# Fitting a nanobody to a sigma-70 family sigma factor

The target is a sigma-70 family RNA polymerase sigma factor from an unclassified Bradyrhizobium, possibly just one domain of it: MSLNPNDDRKKFATVVAPYLADAHAFARWLTHNRADAEDVVQEACIRAFRALPRFSGPNARAWLLTIVRNTAFTLLRKKRPRLWSALTN

The starting binder is a nanobody (VHH): EVQLVESGGGLVQPGGSLRLSCTASGMVGDDDIMGWYRQAPGNQRELAATIYGSDDTFYADSVKGRFTISRDKNTVYLQMNSLKPEDTAVYYCHLWEFLDGYDIRFYWGQGTQVTVSS

## The site

The site is mostly helical. Its nonpolar target residues include F12, A13, A17, L20, C45, I46 and F49, and its charged ones include D8, R9, K10 and R50. Numbering is sequential along each chain, not by an antibody scheme.

All structures and outcomes here are computed predictions, and no binding has been measured. Each round edits the parent sequence, meaning the best design so far, and is compared with it.

## The CDR loops around target R9

Round 1. What does Y52E in CDR2 do?

Result: Predicted affinity decreases sharply. The binder's tyrosine packs against target R9, K10 and A13, but with glutamate the model finds no reliable pose. Despite the positive charges nearby, an acid apparently cannot replace the ring's broad surface.

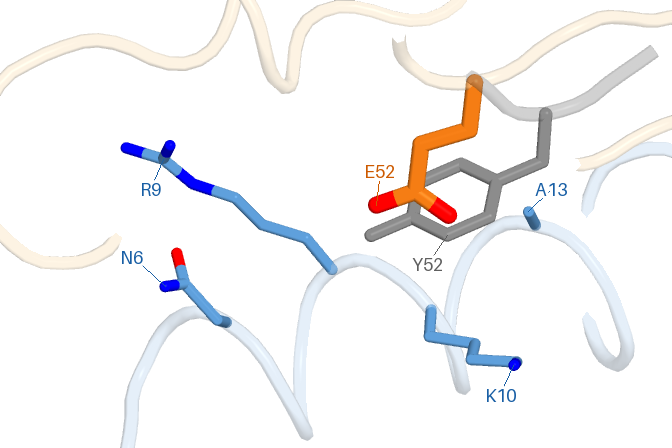
Y52E beside target N6, R9, K10 and A13, with the old side chain gray, the new one orange and target residues blue. Here and below, any dashes link polar atoms that lie close in one sampled model; the text goes by what most predictions agree on, which may be fewer bonds.

Round 2. How does Y102L in CDR3 fare?

Result: The variant is a poorer predicted binder. Binder Y102 touches target P5, D8, F49, R50 and P53 and hydrogen-bonds to D8. Leucine has neither the ring nor the hydroxyl, which may be why its pose is uncertain.

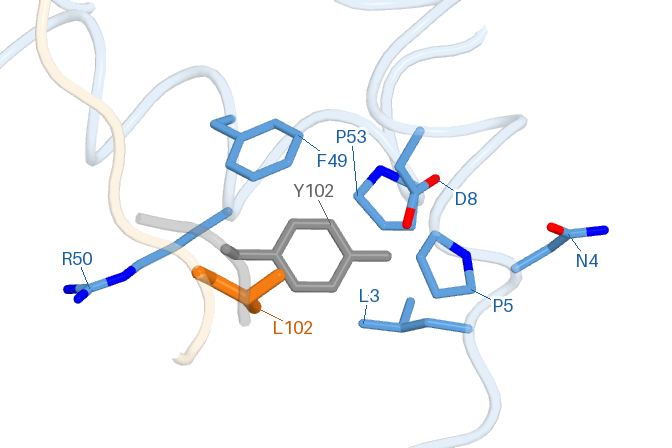
Y102L with target P5, D8, F49, R50 and P53.

Round 3. What follows from I33T in CDR1?

Result: The ranking is about level, and the parent sequence stays. Isoleucine meets target F12 and A13, while the smaller threonine keeps only A13. Shifts elsewhere may compensate: binder W96 trades target C45 for A13 and V16, and binder D103 gains a salt bridge to target R50.

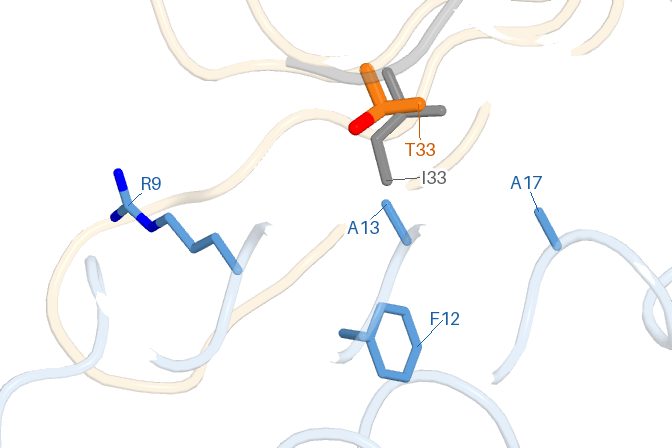
I33T near target R9, F12, A13 and A17.

## The nonpolar face and its margins

Round 4. What happens with F58I + I104L, in CDR2 and CDR3?

Result: Predicted binding is stronger, and both edits enter the parent sequence. Binder F58 has no stable contact, and I58 only grazes target A13, T14 and P18. Binder L104 keeps isoleucine's packing on target F12, I46 and F49 but drops C45, while binder Y102 gains a backbone hydrogen bond to target R50. This round alone cannot separate the edits.

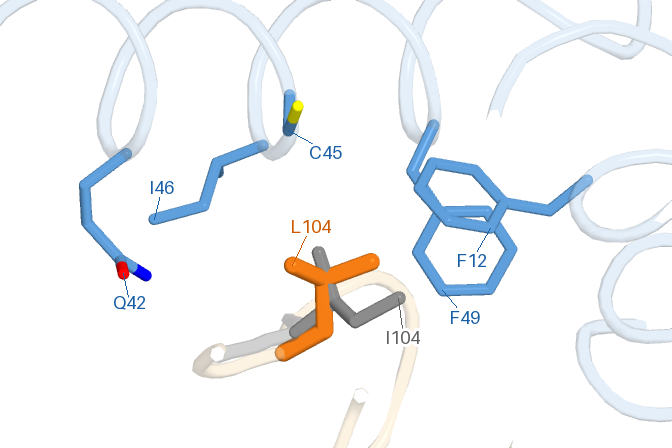
I104L among target F12, Q42, C45, I46 and F49.

Round 5. What is the effect of F98I in CDR3?

Result: The design ranks far lower. Binder F98 lies against target R9, F12 and F49, whereas isoleucine yields no dependable pose. An aromatic ring can pack against both arginine and other rings, so being hydrophobic is probably not enough here.

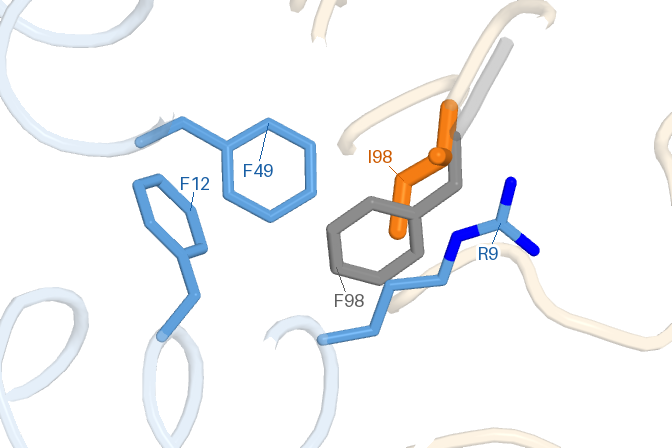
F98I with target R9, F12 and F49.

Round 6. How does W96Y in CDR3 compare?

Result: Predicted affinity is essentially unchanged, and the edit is not kept. Tryptophan touches target F12, L20 and C45, and tyrosine touches F12, A17 and L20. The two rings seem to cover this patch about equally well.

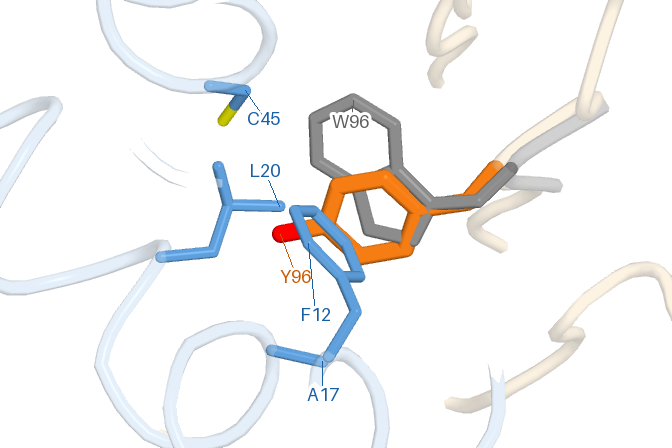
W96Y near target F12, A17, L20 and C45.

Round 7. What does the reversal I58F do?

Result: The design ranks about the same, so the binder keeps I58. Phenylalanine rests on target P18, replacing isoleucine's glancing contacts. Since the variant differs from the start only by I104L, that edit probably explains the gain in round 4.

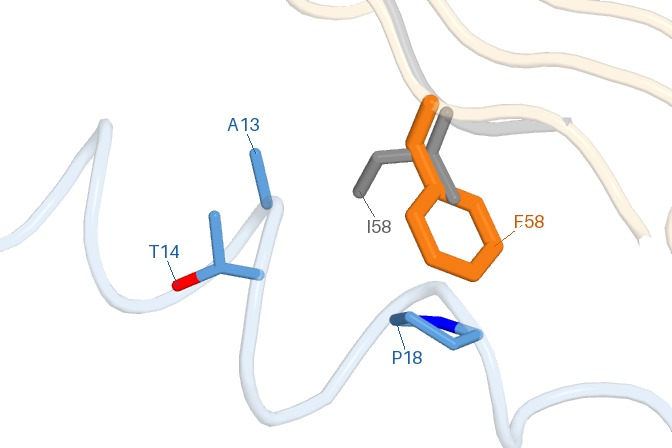
I58F beside target A13, T14 and P18.

Round 8. Where does F106L in CDR3 rank?

Result: It ranks higher and becomes the parent sequence. Leucine keeps the backbone hydrogen bond to target Q42 but loses the ring's packing there. Binder W96 picks up target V16 and A17, binder D56 packs on target K10, and binder I33 loses target F12. The smaller side chain may let the nanobody settle differently.

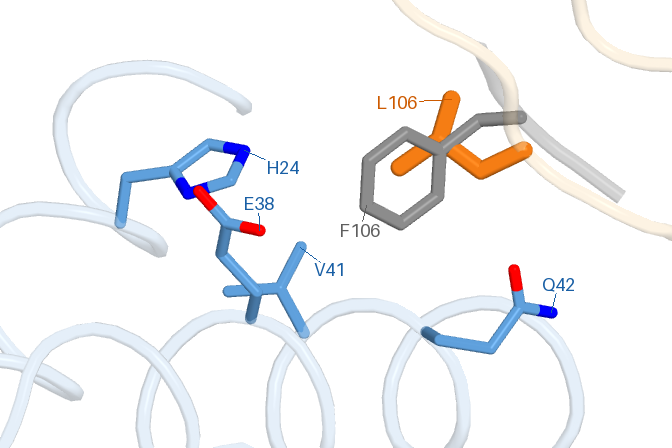
F106L with target H24, E38, V41 and Q42.

## Charges along the interface

Round 9. What comes of Y52D + W96E, in CDR2 and CDR3?

Result: Predicted binding is much weaker, with no trustworthy pose. In the parent sequence, Y52 packs on target R9 and K10, and W96 on target F12, V16, A17 and L20. Aspartate echoes the acid of round 1, and glutamate would face a nonpolar patch. Either could be responsible.

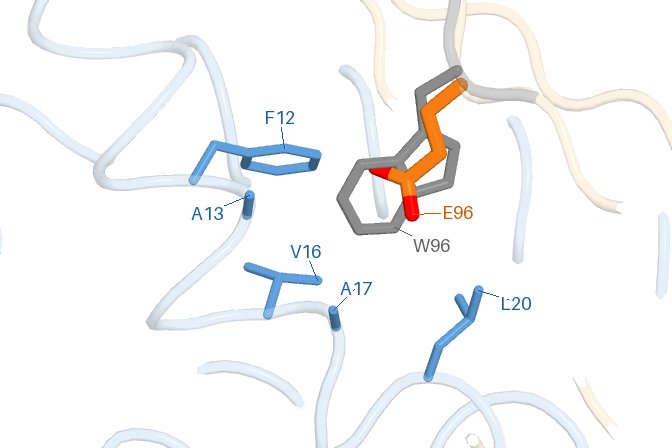
W96E, laid onto the earlier design's pose, with target F12, A13, V16, A17 and L20.

Round 10. How does G101D in CDR3 affect the design?

Result: Predicted affinity decreases. Glycine only brushes the target, while aspartate packs on target P5 and forms a salt bridge with R9. However, the backbone hydrogen bond to R9 moves from binder L99 to D100, and binder W96 loses target V16 and A17. The loop may need glycine's flexibility.

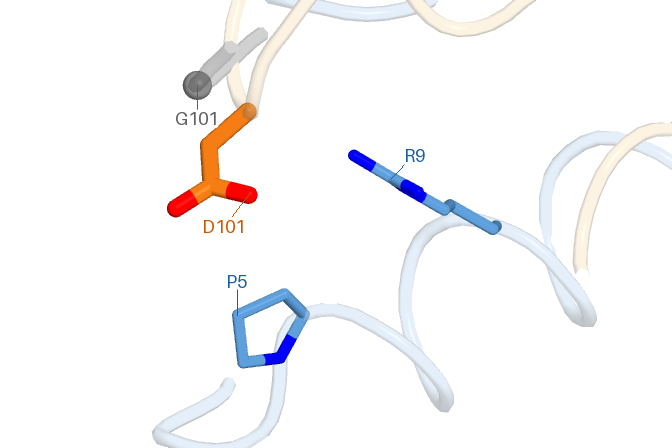
G101D next to target P5 and R9.

Round 11. What about D103E, also in CDR3?

Result: This design is a poorer predicted binder. Aspartate lightly touches target I46, F49 and R50, and the longer glutamate forms a salt bridge with R50. The contacts do not explain the decline.

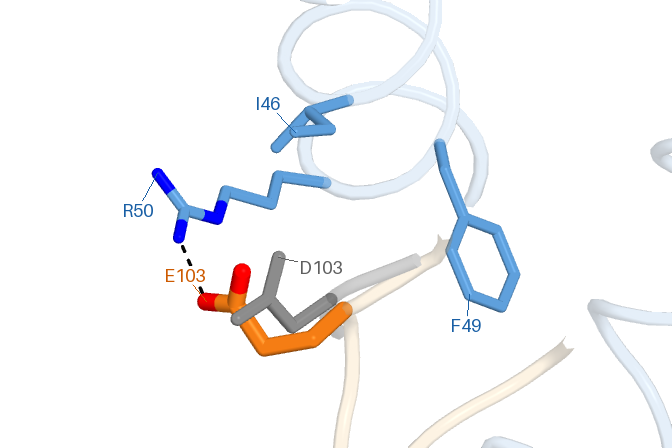
D103E near target I46, F49 and R50.

## Packing against the target helices

Round 12. How does I58S + L106F, in CDR2 and CDR3, perform?

Result: The pair ranks lower. Binder S58 loses the contact that isoleucine now makes with target T14. Binder F106 packs on target V41 and Q42 but lacks the backbone hydrogen bond to Q42. The outcome fits the preference for leucine in round 8, though serine may contribute.

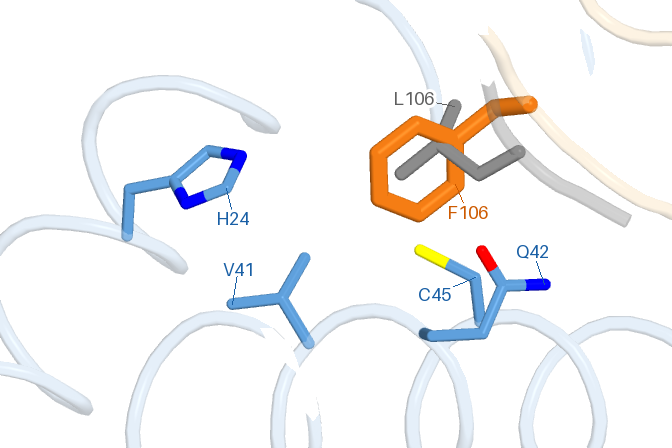
L106F with target H24, V41, Q42 and C45.

Round 13. What does F98Y + Y102F in CDR3 bring?

Result: Predicted affinity decreases steeply, and the model cannot place the binder with confidence. Tyrosine at binder position 98 adds a hydroxyl where phenylalanine meets target R9, F12 and F49. Phenylalanine at 102 removes the hydroxyl that can bond to target D8. The edits' separate effects are unknown.

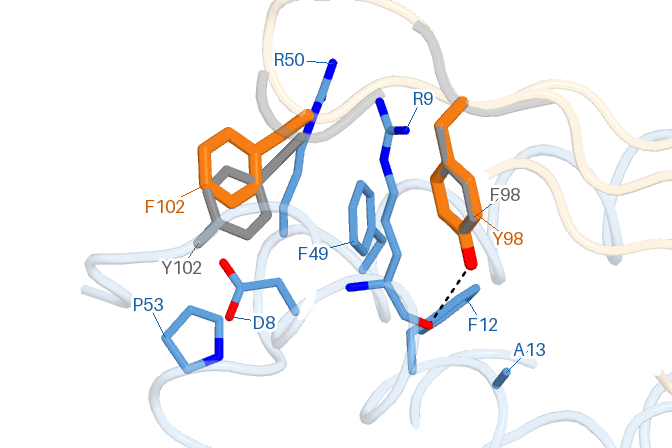
F98Y + Y102F with target D8, R9, F12, F49 and R50.

Round 14. What happens with W96T in CDR3?

Result: The variant is a far better predicted binder and becomes the parent sequence. Tryptophan spans target F12, V16, A17 and L20, while threonine touches only F12. Elsewhere, binder I33 regains target F12, binder R45 reaches target A21, and binder L106 meets target V41, though binder W108 leaves target L20. Removing bulk plausibly lets the surrounding surfaces fit better.

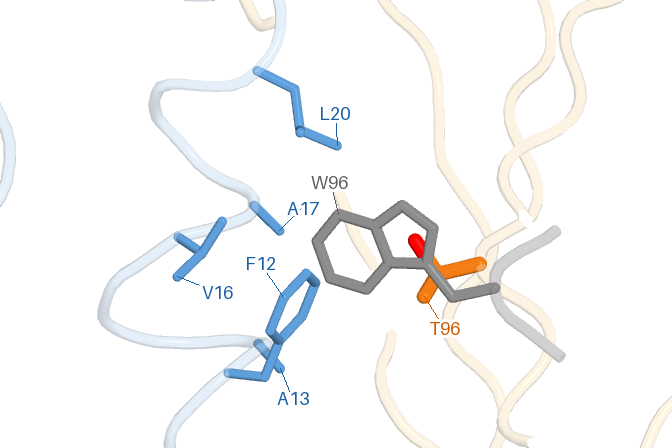
W96T facing target F12, A13, V16, A17 and L20.

Round 15. How does F98W in CDR3 fare?

Result: Predicted binding holds about steady, and the binder keeps F98. Both rings pack on target R9, F12 and F49, although binder T96 loses F12 in the variant. Together with round 5, this suggests that the position favors an aromatic ring and can accommodate a larger one.

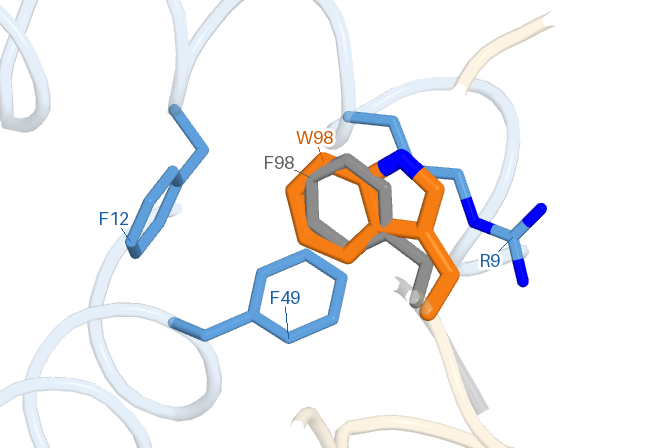
F98W against target R9, F12 and F49.

Round 16. What is the effect of T96I in CDR3?

Result: Predicted binding is weaker. Isoleucine keeps threonine's contact with target F12 and adds L20, but binder R45 loses target A21. A larger, nonpolar side chain may partly undo the fit that threonine allows.

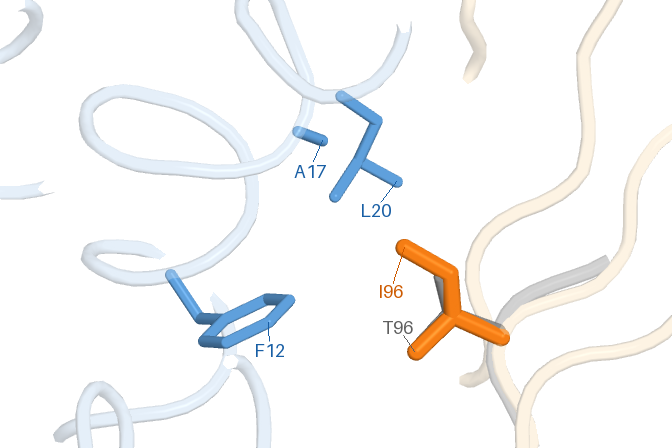
T96I near target F12, A17 and L20.

## What the target wants

The best design comes from round 14 and carries F58I + W96T + I104L + F106L. It ranks far higher than the start and has a confidently predicted interface.

Its sequence is: EVQLVESGGGLVQPGGSLRLSCTASGMVGDDDIMGWYRQAPGNQRELAATIYGSDDTIYADSVKGRFTISRDKNTVYLQMNSLKPEDTAVYYCHLTEFLDGYDLRLYWGQGTQVTVSS

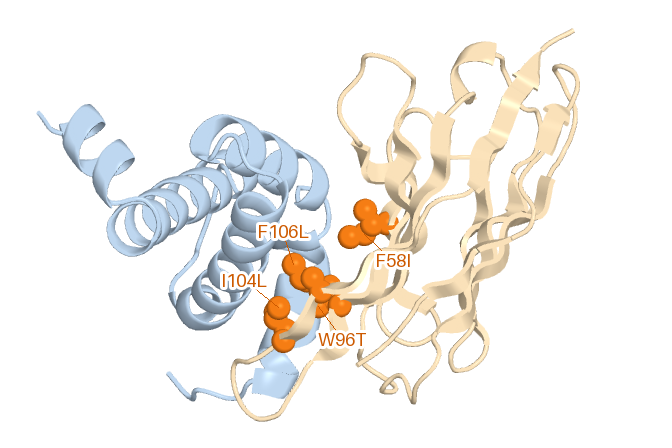
The final complex, with the target pale blue, the binder pale orange and side chains that differ from the start as orange spheres.

The predictions favor aromatic side chains at three binder positions. Y52 covers target R9, K10 and A13, phenylalanine or tryptophan at 98 meets target R9, F12 and F49, and Y102 lies between target P5 and P53, hydrogen-bonding to D8 and R50.

Elsewhere in CDR3 they favor modest size: threonine at 96 beside target F12, leucine at 104 against target F12, C45, I46 and F49, and leucine at 106 against target V41 and C45. Binder positions 33 and 58 tolerate some change. The salt bridges from binder D31 to target R9 and binder D56 to target K10 remain in the final model, but are not tested directly.

The predictions argue against an acid at binder position 52, an aliphatic side chain at 98 or 102, the combination F98Y + Y102F, and bulk at 96 or 106. They also disfavor G101D and D103E, despite the salt bridges these form. On this target, an added contact does not by itself make a better predicted binder.